Side-chain swaps in a minibinder against a Panagrolaimus thioesterase domain-containing protein

The starting design is a 93-residue minibinder that lays a four-stranded sheet against a helix and the N-terminal loop of its target, a thioesterase domain-containing protein from Panagrolaimus sp. JU765. All structures and outcomes here are computed predictions that have not been verified by measurement.

Target sequence: MPHGRGNLQYFKALEKYWKKRPNVHGFHSMLVNCELISAEPGRIKYEFPVLTQYTNPFGTLHGGCTFTLLDECLSNAIFDPEKHDKCQTGVTISMTISYLNGVRLGEKIIIEAQKLREGKSFAFIEGNVYRKSDGIPVALAQQTLALI

Starting binder sequence: PEIELAGLHLFNKYPIFRAMVAARTAQRSAEYGISEKDLYVYAEADEDIDEDDGKTLVYLMVSVYKDKEQTQPVGDPAVYIFKVINGKLVRQN

Structure prediction before any mutation:
């Protein structure tokens, strides 16, 4: 993992980038409640509360909401403040998700993104989602990004 | 533990930050079963302006490592975010 010096500046840059997302009123409006809690190049974590609007009819976090969170959050694992002030980091060309456990209304999840590999044209990112309260795994994901 | 600080003027301005660094170090020592004397800590403080309201934001990041080269982390970096309100730090996260 990278040297610790500079990681605070990286966190601040990613936080500003994350807060400036233009879609707070569109499809991605759930991202308003998705909070960056730690960041270093290639390894980032977010926290997300399961609120009523994010649940399925059974009172658990909707799998589609989890998918959207992963798609957006994992894409930031390749964030570079020299490149991505106001641009997308890349375009998702594939993502697979395994749903392991449900999360009930009122709980929080942690979304962890880790860059596995970054080439010239593609990056490969791994995602883990777990319940904050007890660490039980909620979902696993792998994402391939086309770099831009 | 061996502790490296960056943003020293903020550690002087907010003495509680040194206590917070020590507390996080102790927590990592206990959680991972590594003696504090074998840990290497990098802590950085910085400030910024909240673009929405013009108030001062203060950041503290505490990173704990097994090695002096800071290549083997012990847990994730801990990030503390404060806003200065009426001269006092108000935790934001």

Binder Tyr59, Met61, Val79 and Ile81 cover a hydrophobic patch formed by target Leu8 and Phe11. Around it, acidic binder residues pair with target Arg5, Lys12, Lys16, Arg43 and Lys45.

The first mutant changes binder tyrosine 42 to phenylalanine, tyrosine 59 to glutamine and methionine 61 to phenylalanine. Tyr42, on strand 2, rests against target Gly4 and Arg5. On strand 3, Tyr59 touches target Leu8 and Lys12 and hydrogen-bonds to Glu15, while Met61 covers target Asn7, Leu8 and Phe11. Once these swaps are in the sequence, predicted affinity is far lower. No reliable pose emerges. Disruption of the hydrophobic center is plausible, but no single swap can be blamed.

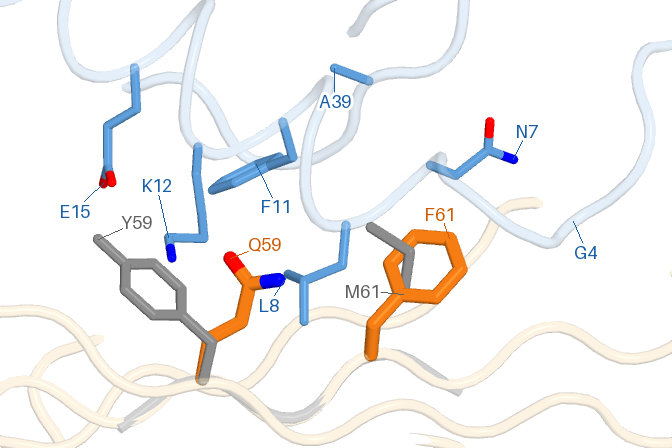
Tyrosine 59 to glutamine and methionine 61 to phenylalanine are overlaid on the earlier pose, with old side chains gray, new ones orange and target residues, including Leu8 and Phe11, blue. Here and below, any dashes link polar atoms that lie close in one sampled model; a bond that most other predictions lack is treated as absent in the text.

Binder serine 63, a strand 3 residue with no lasting target contact, is changed to glutamate. Set against the starting design, this mutant comes out ahead in predicted affinity and becomes the running best. Glu63 hydrogen-bonds to target Asn7, probably because the longer side chain spans a gap that serine cannot.

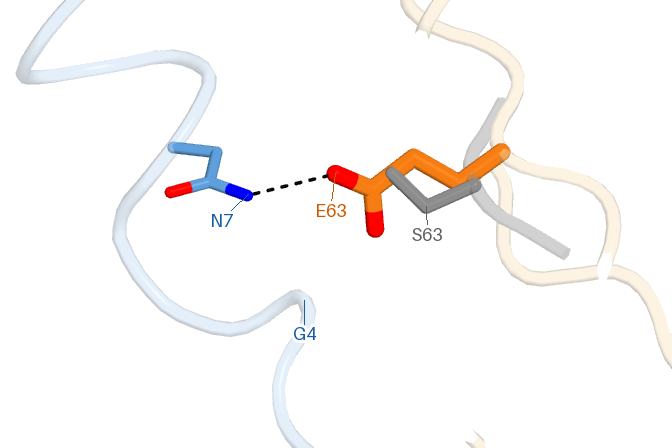
Serine 63 to glutamate is shown beside target Gly4 and Asn7.

The next mutant changes binder glutamate 51 to phenylalanine, glutamate 63 to glutamine and isoleucine 81 to methionine. Loop residue Glu51 grazes target Lys16 and Lys20, Glu63 bonds to target Asn7, and Ile81 on strand 4 lies against target Phe11. Computed against the running best, the outcome is strongly negative for binding. The binder cannot be placed with confidence, so the cost of removing negative charges cannot be separated from that of altered packing.

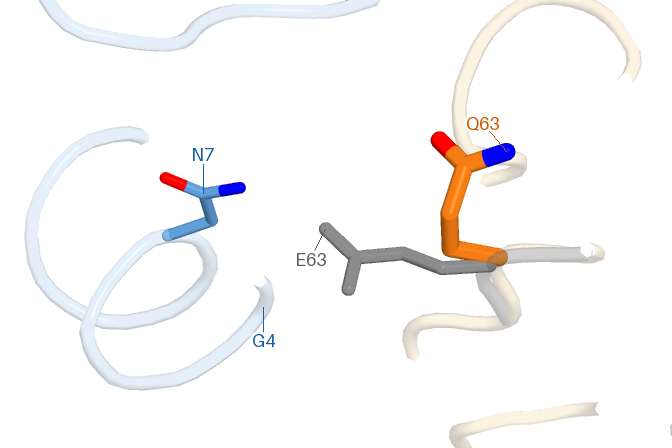
Glutamate 63 to glutamine is overlaid on the earlier pose near target Gly4 and Asn7.

Binder glutamate 69, in a loop and without a steady target partner, is shortened to aspartate. The short version is likely no change in predicted binding, and Glu69 stays. Asp69 finds no partner either. Elsewhere, binder Asp76 comes near the like-charged target Glu40 at no evident cost.

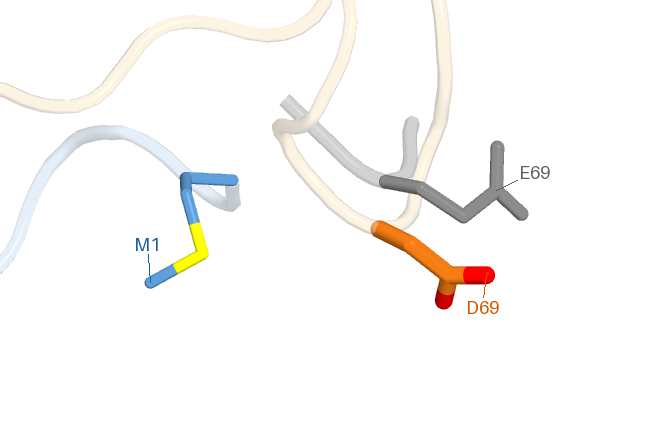
Glutamate 69 to aspartate is shown with target Met1.

Binder tyrosine 59, whose ring lies against target Leu8 and Lys12, is changed to glutamate. With this swap in place, affinity is expected to be far lower, and no dependable pose remains. The site probably needs a broad, largely nonpolar surface, which neither glutamate nor the earlier glutamine supplies. Repulsion from target Glu15 may add to the loss.

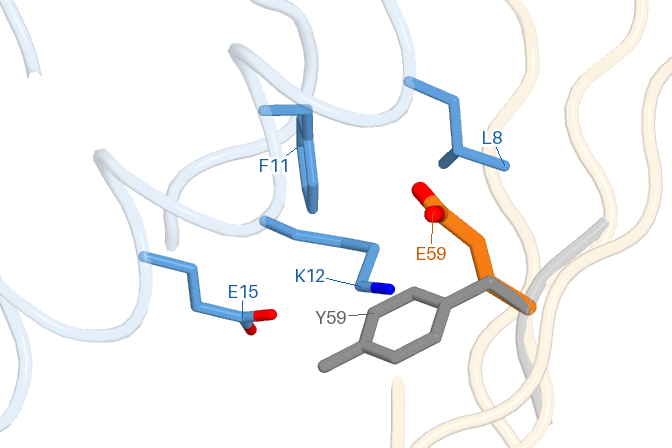
Tyrosine 59 to glutamate is overlaid on the earlier pose among target Leu8, Phe11, Lys12 and Glu15.

Binder glutamine 70, a loop residue that brushes target Pro2, His3 and Arg5, is changed to arginine. Its modelled affinity comes out about even with the running best, and the swap is not kept. Arg70 only skims target His3, apparently adding little. Contacts gained elsewhere, including a hydrogen bond from binder Glu44 to target Gln9, bring no clear benefit.

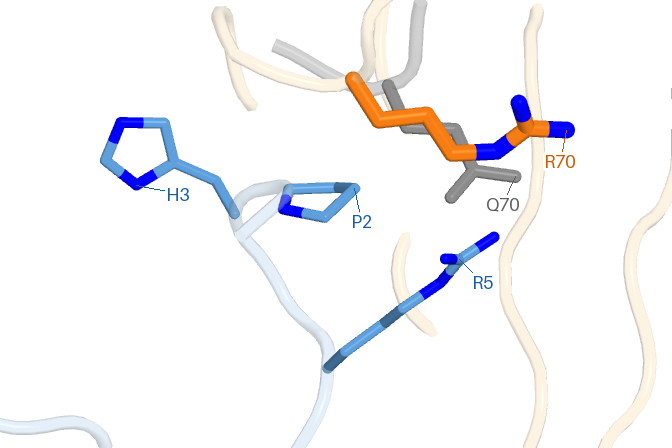
Glutamine 70 to arginine is shown beside target Pro2, His3 and Arg5.

Another mutant changes binder aspartate 46 to tyrosine, glutamate 51 to methionine and tyrosine 65 to phenylalanine. Asp46, on strand 2, hydrogen-bonds to target Gln9 and forms a salt bridge with Lys12. Glu51 lightly touches target Lys16 and Lys20, as Tyr65 on strand 3 does target His3 and Gly4. The computed outcome is strongly negative for binding, with no trustworthy pose. Removing acids that face the target's lysines is a possible cause, though the swaps are not separated.

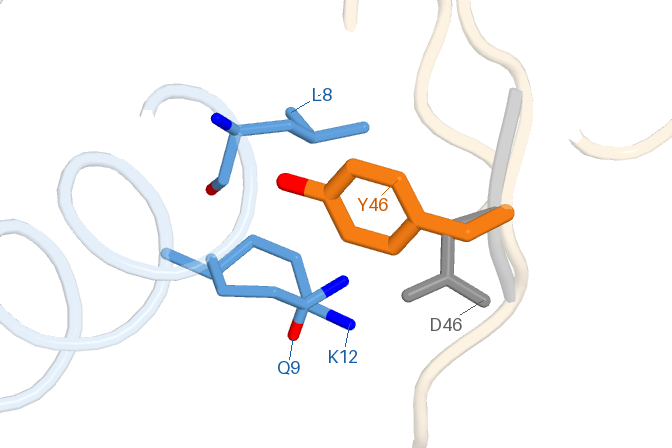
Aspartate 46 to tyrosine is overlaid on the earlier pose near target Leu8, Gln9 and Lys12.

Binder proline 77, in a loop just within reach of target Ile37 and Ser38, is changed to asparagine. In short, better binding is predicted, and this mutant becomes the running best. The Asn77 backbone hydrogen-bonds to target Ser38, and its side chain to Ser38 and the Ala39 backbone. Binder Val79 and Gln70 gain backbone pairing with target Ile37 and His3, respectively, and Tyr59 reaches target Phe11. Proline lacks an amide hydrogen, so replacing it probably helps the loop pair with the target strand.

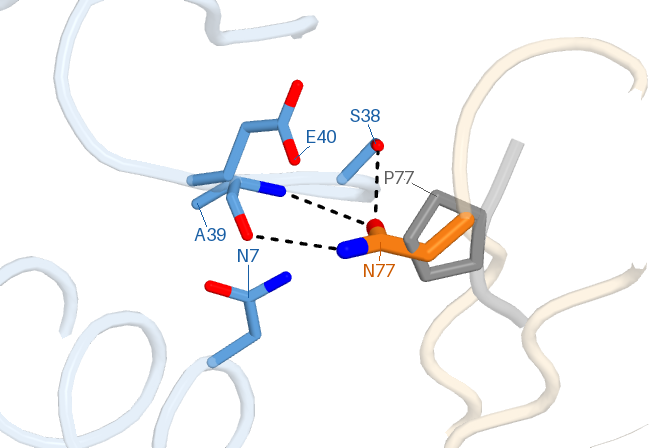
Proline 77 to asparagine is shown with target Asn7, Ser38, Ala39 and Glu40.

The following mutant changes binder glutamate 4 to serine, alanine 45 to tyrosine and asparagine 77 to aspartate. Glu4, on strand 1, forms a salt bridge with target Arg5, Ala45 on strand 2 grazes target Leu8, and Asn77 holds target Ser38 and Ala39. Once these swaps are made, predicted affinity is far lower. Ser4 and Tyr45 make no lasting contact, while Asp77 bonds to target Asn7 instead and sits near Glu40. Binder Tyr42 shifts off target Arg5 toward His3 and Gly4, Tyr59 loses target Phe11, and Glu63 loses its bond to target Asn7. Charge repulsion and the missing salt bridge may both contribute.

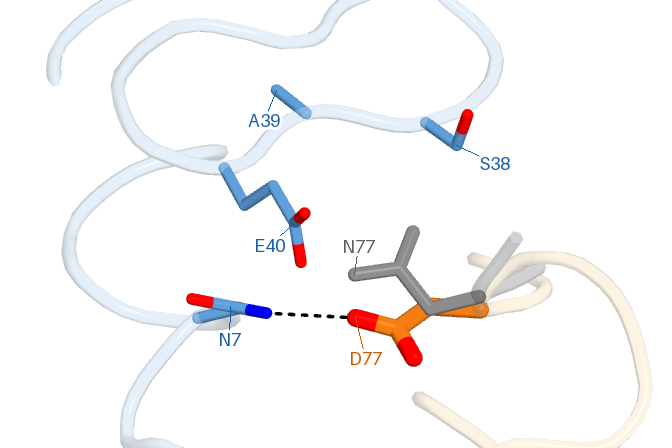
Asparagine 77 to aspartate is shown with target Asn7, Ser38, Ala39 and Glu40.

In the binder's loops, aspartate 48 is changed to proline, glutamine 70 to glutamate and aspartate 76 to tryptophan. Asp48 forms a salt bridge with target Lys12, and Gln70 contacts target Pro2, His3 and Arg5. Asp76 pairs with target Arg43 and Lys45 but lies near Glu112. Set against the running best, the mutant comes out ahead in computed affinity, and all three swaps are carried forward.

Pro48 still leans on target Lys12, and Glu70 forms a salt bridge with target Arg5 and a hydrogen bond to the Gly4 backbone. Trp76 spreads across target Ser38, Arg43, Ile44, Lys45, Glu112 and Gln114, hydrogen-bonding to Glu112. Binder Tyr59 gains a hydrogen bond to target Glu15, while Asp46 and Val79 lose theirs to target Gln9 and Ile37. An indole may suit the mixed charges of the target's strands better than an acid does, but its share of the gain is not isolated.

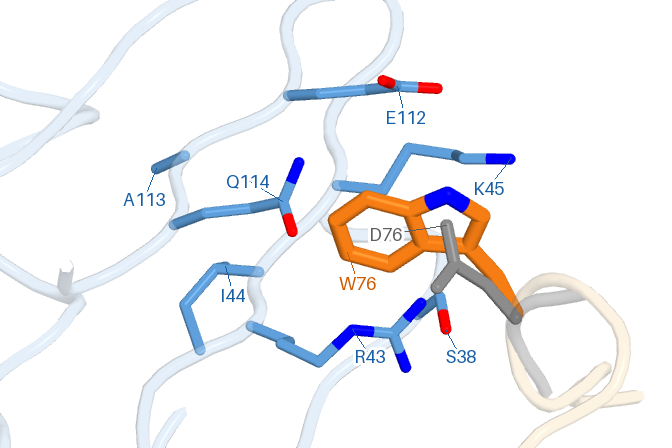
Aspartate 76 to tryptophan is shown against target residues including Arg43, Lys45, Glu112 and Gln114.

Binder tyrosine 65, in only glancing contact with target Gly4 and Asn7, is changed to valine. Computed against the running best, the outcome is negative for binding. Val65 and Glu63 now touch target His3, but binder Glu69 and Glu70 lose hydrogen bonds to the backbone of target His3 and Gly4. Tyrosine may therefore help position the neighboring loop.

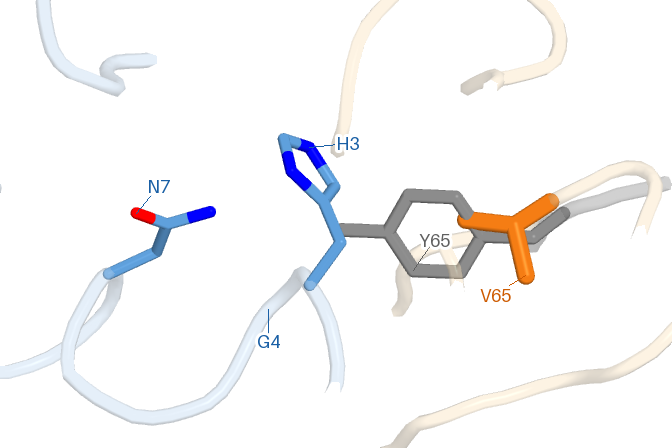
Tyrosine 65 to valine is shown beside target His3, Gly4 and Asn7.

Binder tyrosine 42, resting on target Arg5, is now changed to phenylalanine alone. The short version is that predicted binding is likely unchanged, and Tyr42 stays. Phe42 keeps the same contact, suggesting that the hydroxyl is dispensable and that the first mutant suffered mainly from its other swaps.

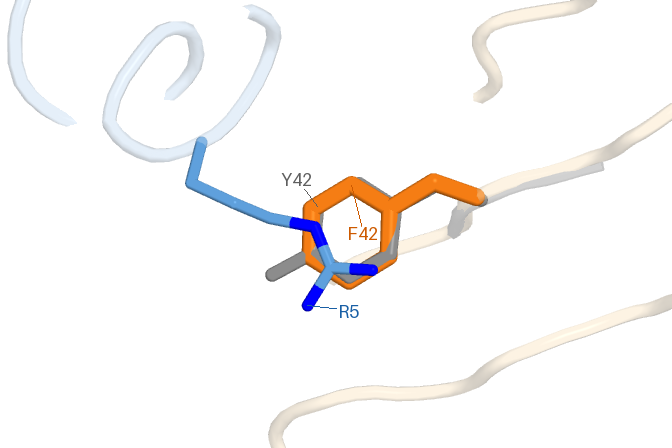
Tyrosine 42 to phenylalanine is shown against target Arg5.

A further mutant changes binder aspartate 46 to histidine, glutamate 63 to leucine and tyrosine 65 to aspartate. Asp46 pairs with target Lys12, Glu63 bonds to target Asn7, and Tyr65 skims target Gly4 and Asn7. With these swaps in the sequence, affinity is expected to be far lower. No pose is secure enough to interpret, though histidine lacks the charge for the salt bridge and a leucine side chain cannot hydrogen-bond.

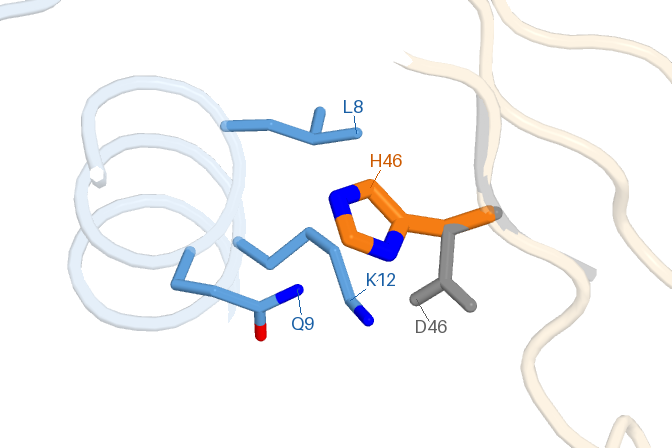
Aspartate 46 to histidine is overlaid on the earlier pose near target Leu8, Gln9 and Lys12.

Binder asparagine 77, hydrogen-bonded to target Ser38 and Ala39, is trimmed to alanine. Its predicted affinity comes out about level with the running best, so Asn77 is retained. Ala77 loses the side-chain bonds but keeps the backbone bond to target Ser38, which suggests that the backbone matters most here.

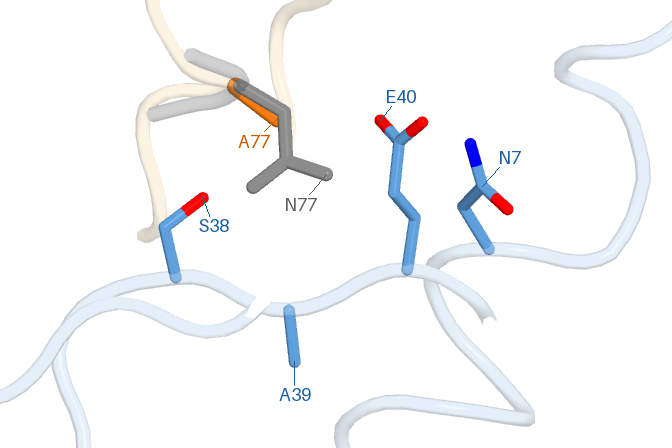
Asparagine 77 to alanine is shown with target Asn7, Ser38, Ala39 and Glu40.

Binder glutamate 69, whose backbone now hydrogen-bonds to target His3, is again changed to aspartate. The computed outcome is flat for binding, and the swap is not kept. Asp69 makes the same backbone bonds, which presumably depend little on side-chain length.

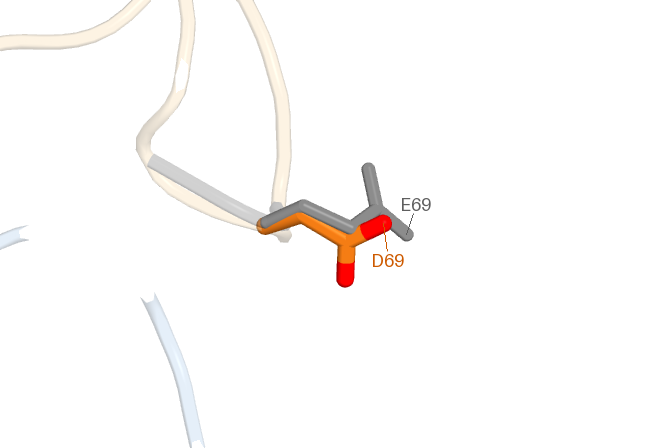
Glutamate 69 to aspartate is shown with no target residue close enough to draw.

The overall best design carries Pro48, Glu63, Glu70, Trp76 and Asn77. It is predicted to bind far better than the starting design, with a confidently modelled interface.

Final binder sequence: PEIELAGLHLFNKYPIFRAMVAARTAQRSAEYGISEKDLYVYAEADEPIDEDDGKTLVYLMVEVYKDKEETQPVGWNAVYIFKVINGKLVRQN

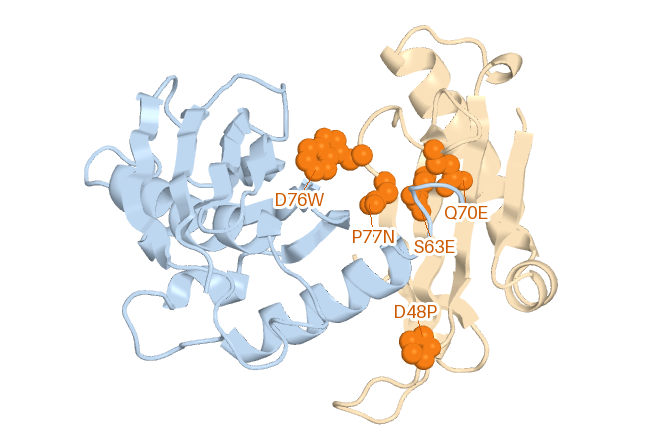
The final complex is shown with the target pale blue, the binder pale orange and side chains that differ from the start as orange spheres.

The predictions favor a hydrophobic center over target Leu8 and Phe11, with tyrosine at binder position 59 alongside Met61, Val79 and Ile81. Around it they favor a ring at position 42, glutamate at 63 reaching target Asn7, and tyrosine at 65. Acids at 4 and 70 facing target Arg5, an acid at 46 facing target Lys12, and tryptophan at 76 on the target's strands also appear suitable, although the evidence comes from combined swaps. Position 77 seems to need a backbone free to bond with target Ser38, which asparagine and alanine both provide. The predictions disfavor glutamate at 59, valine at 65 and proline at 77 and, less certainly, an acid beside target Glu40 or the loss of Asp46.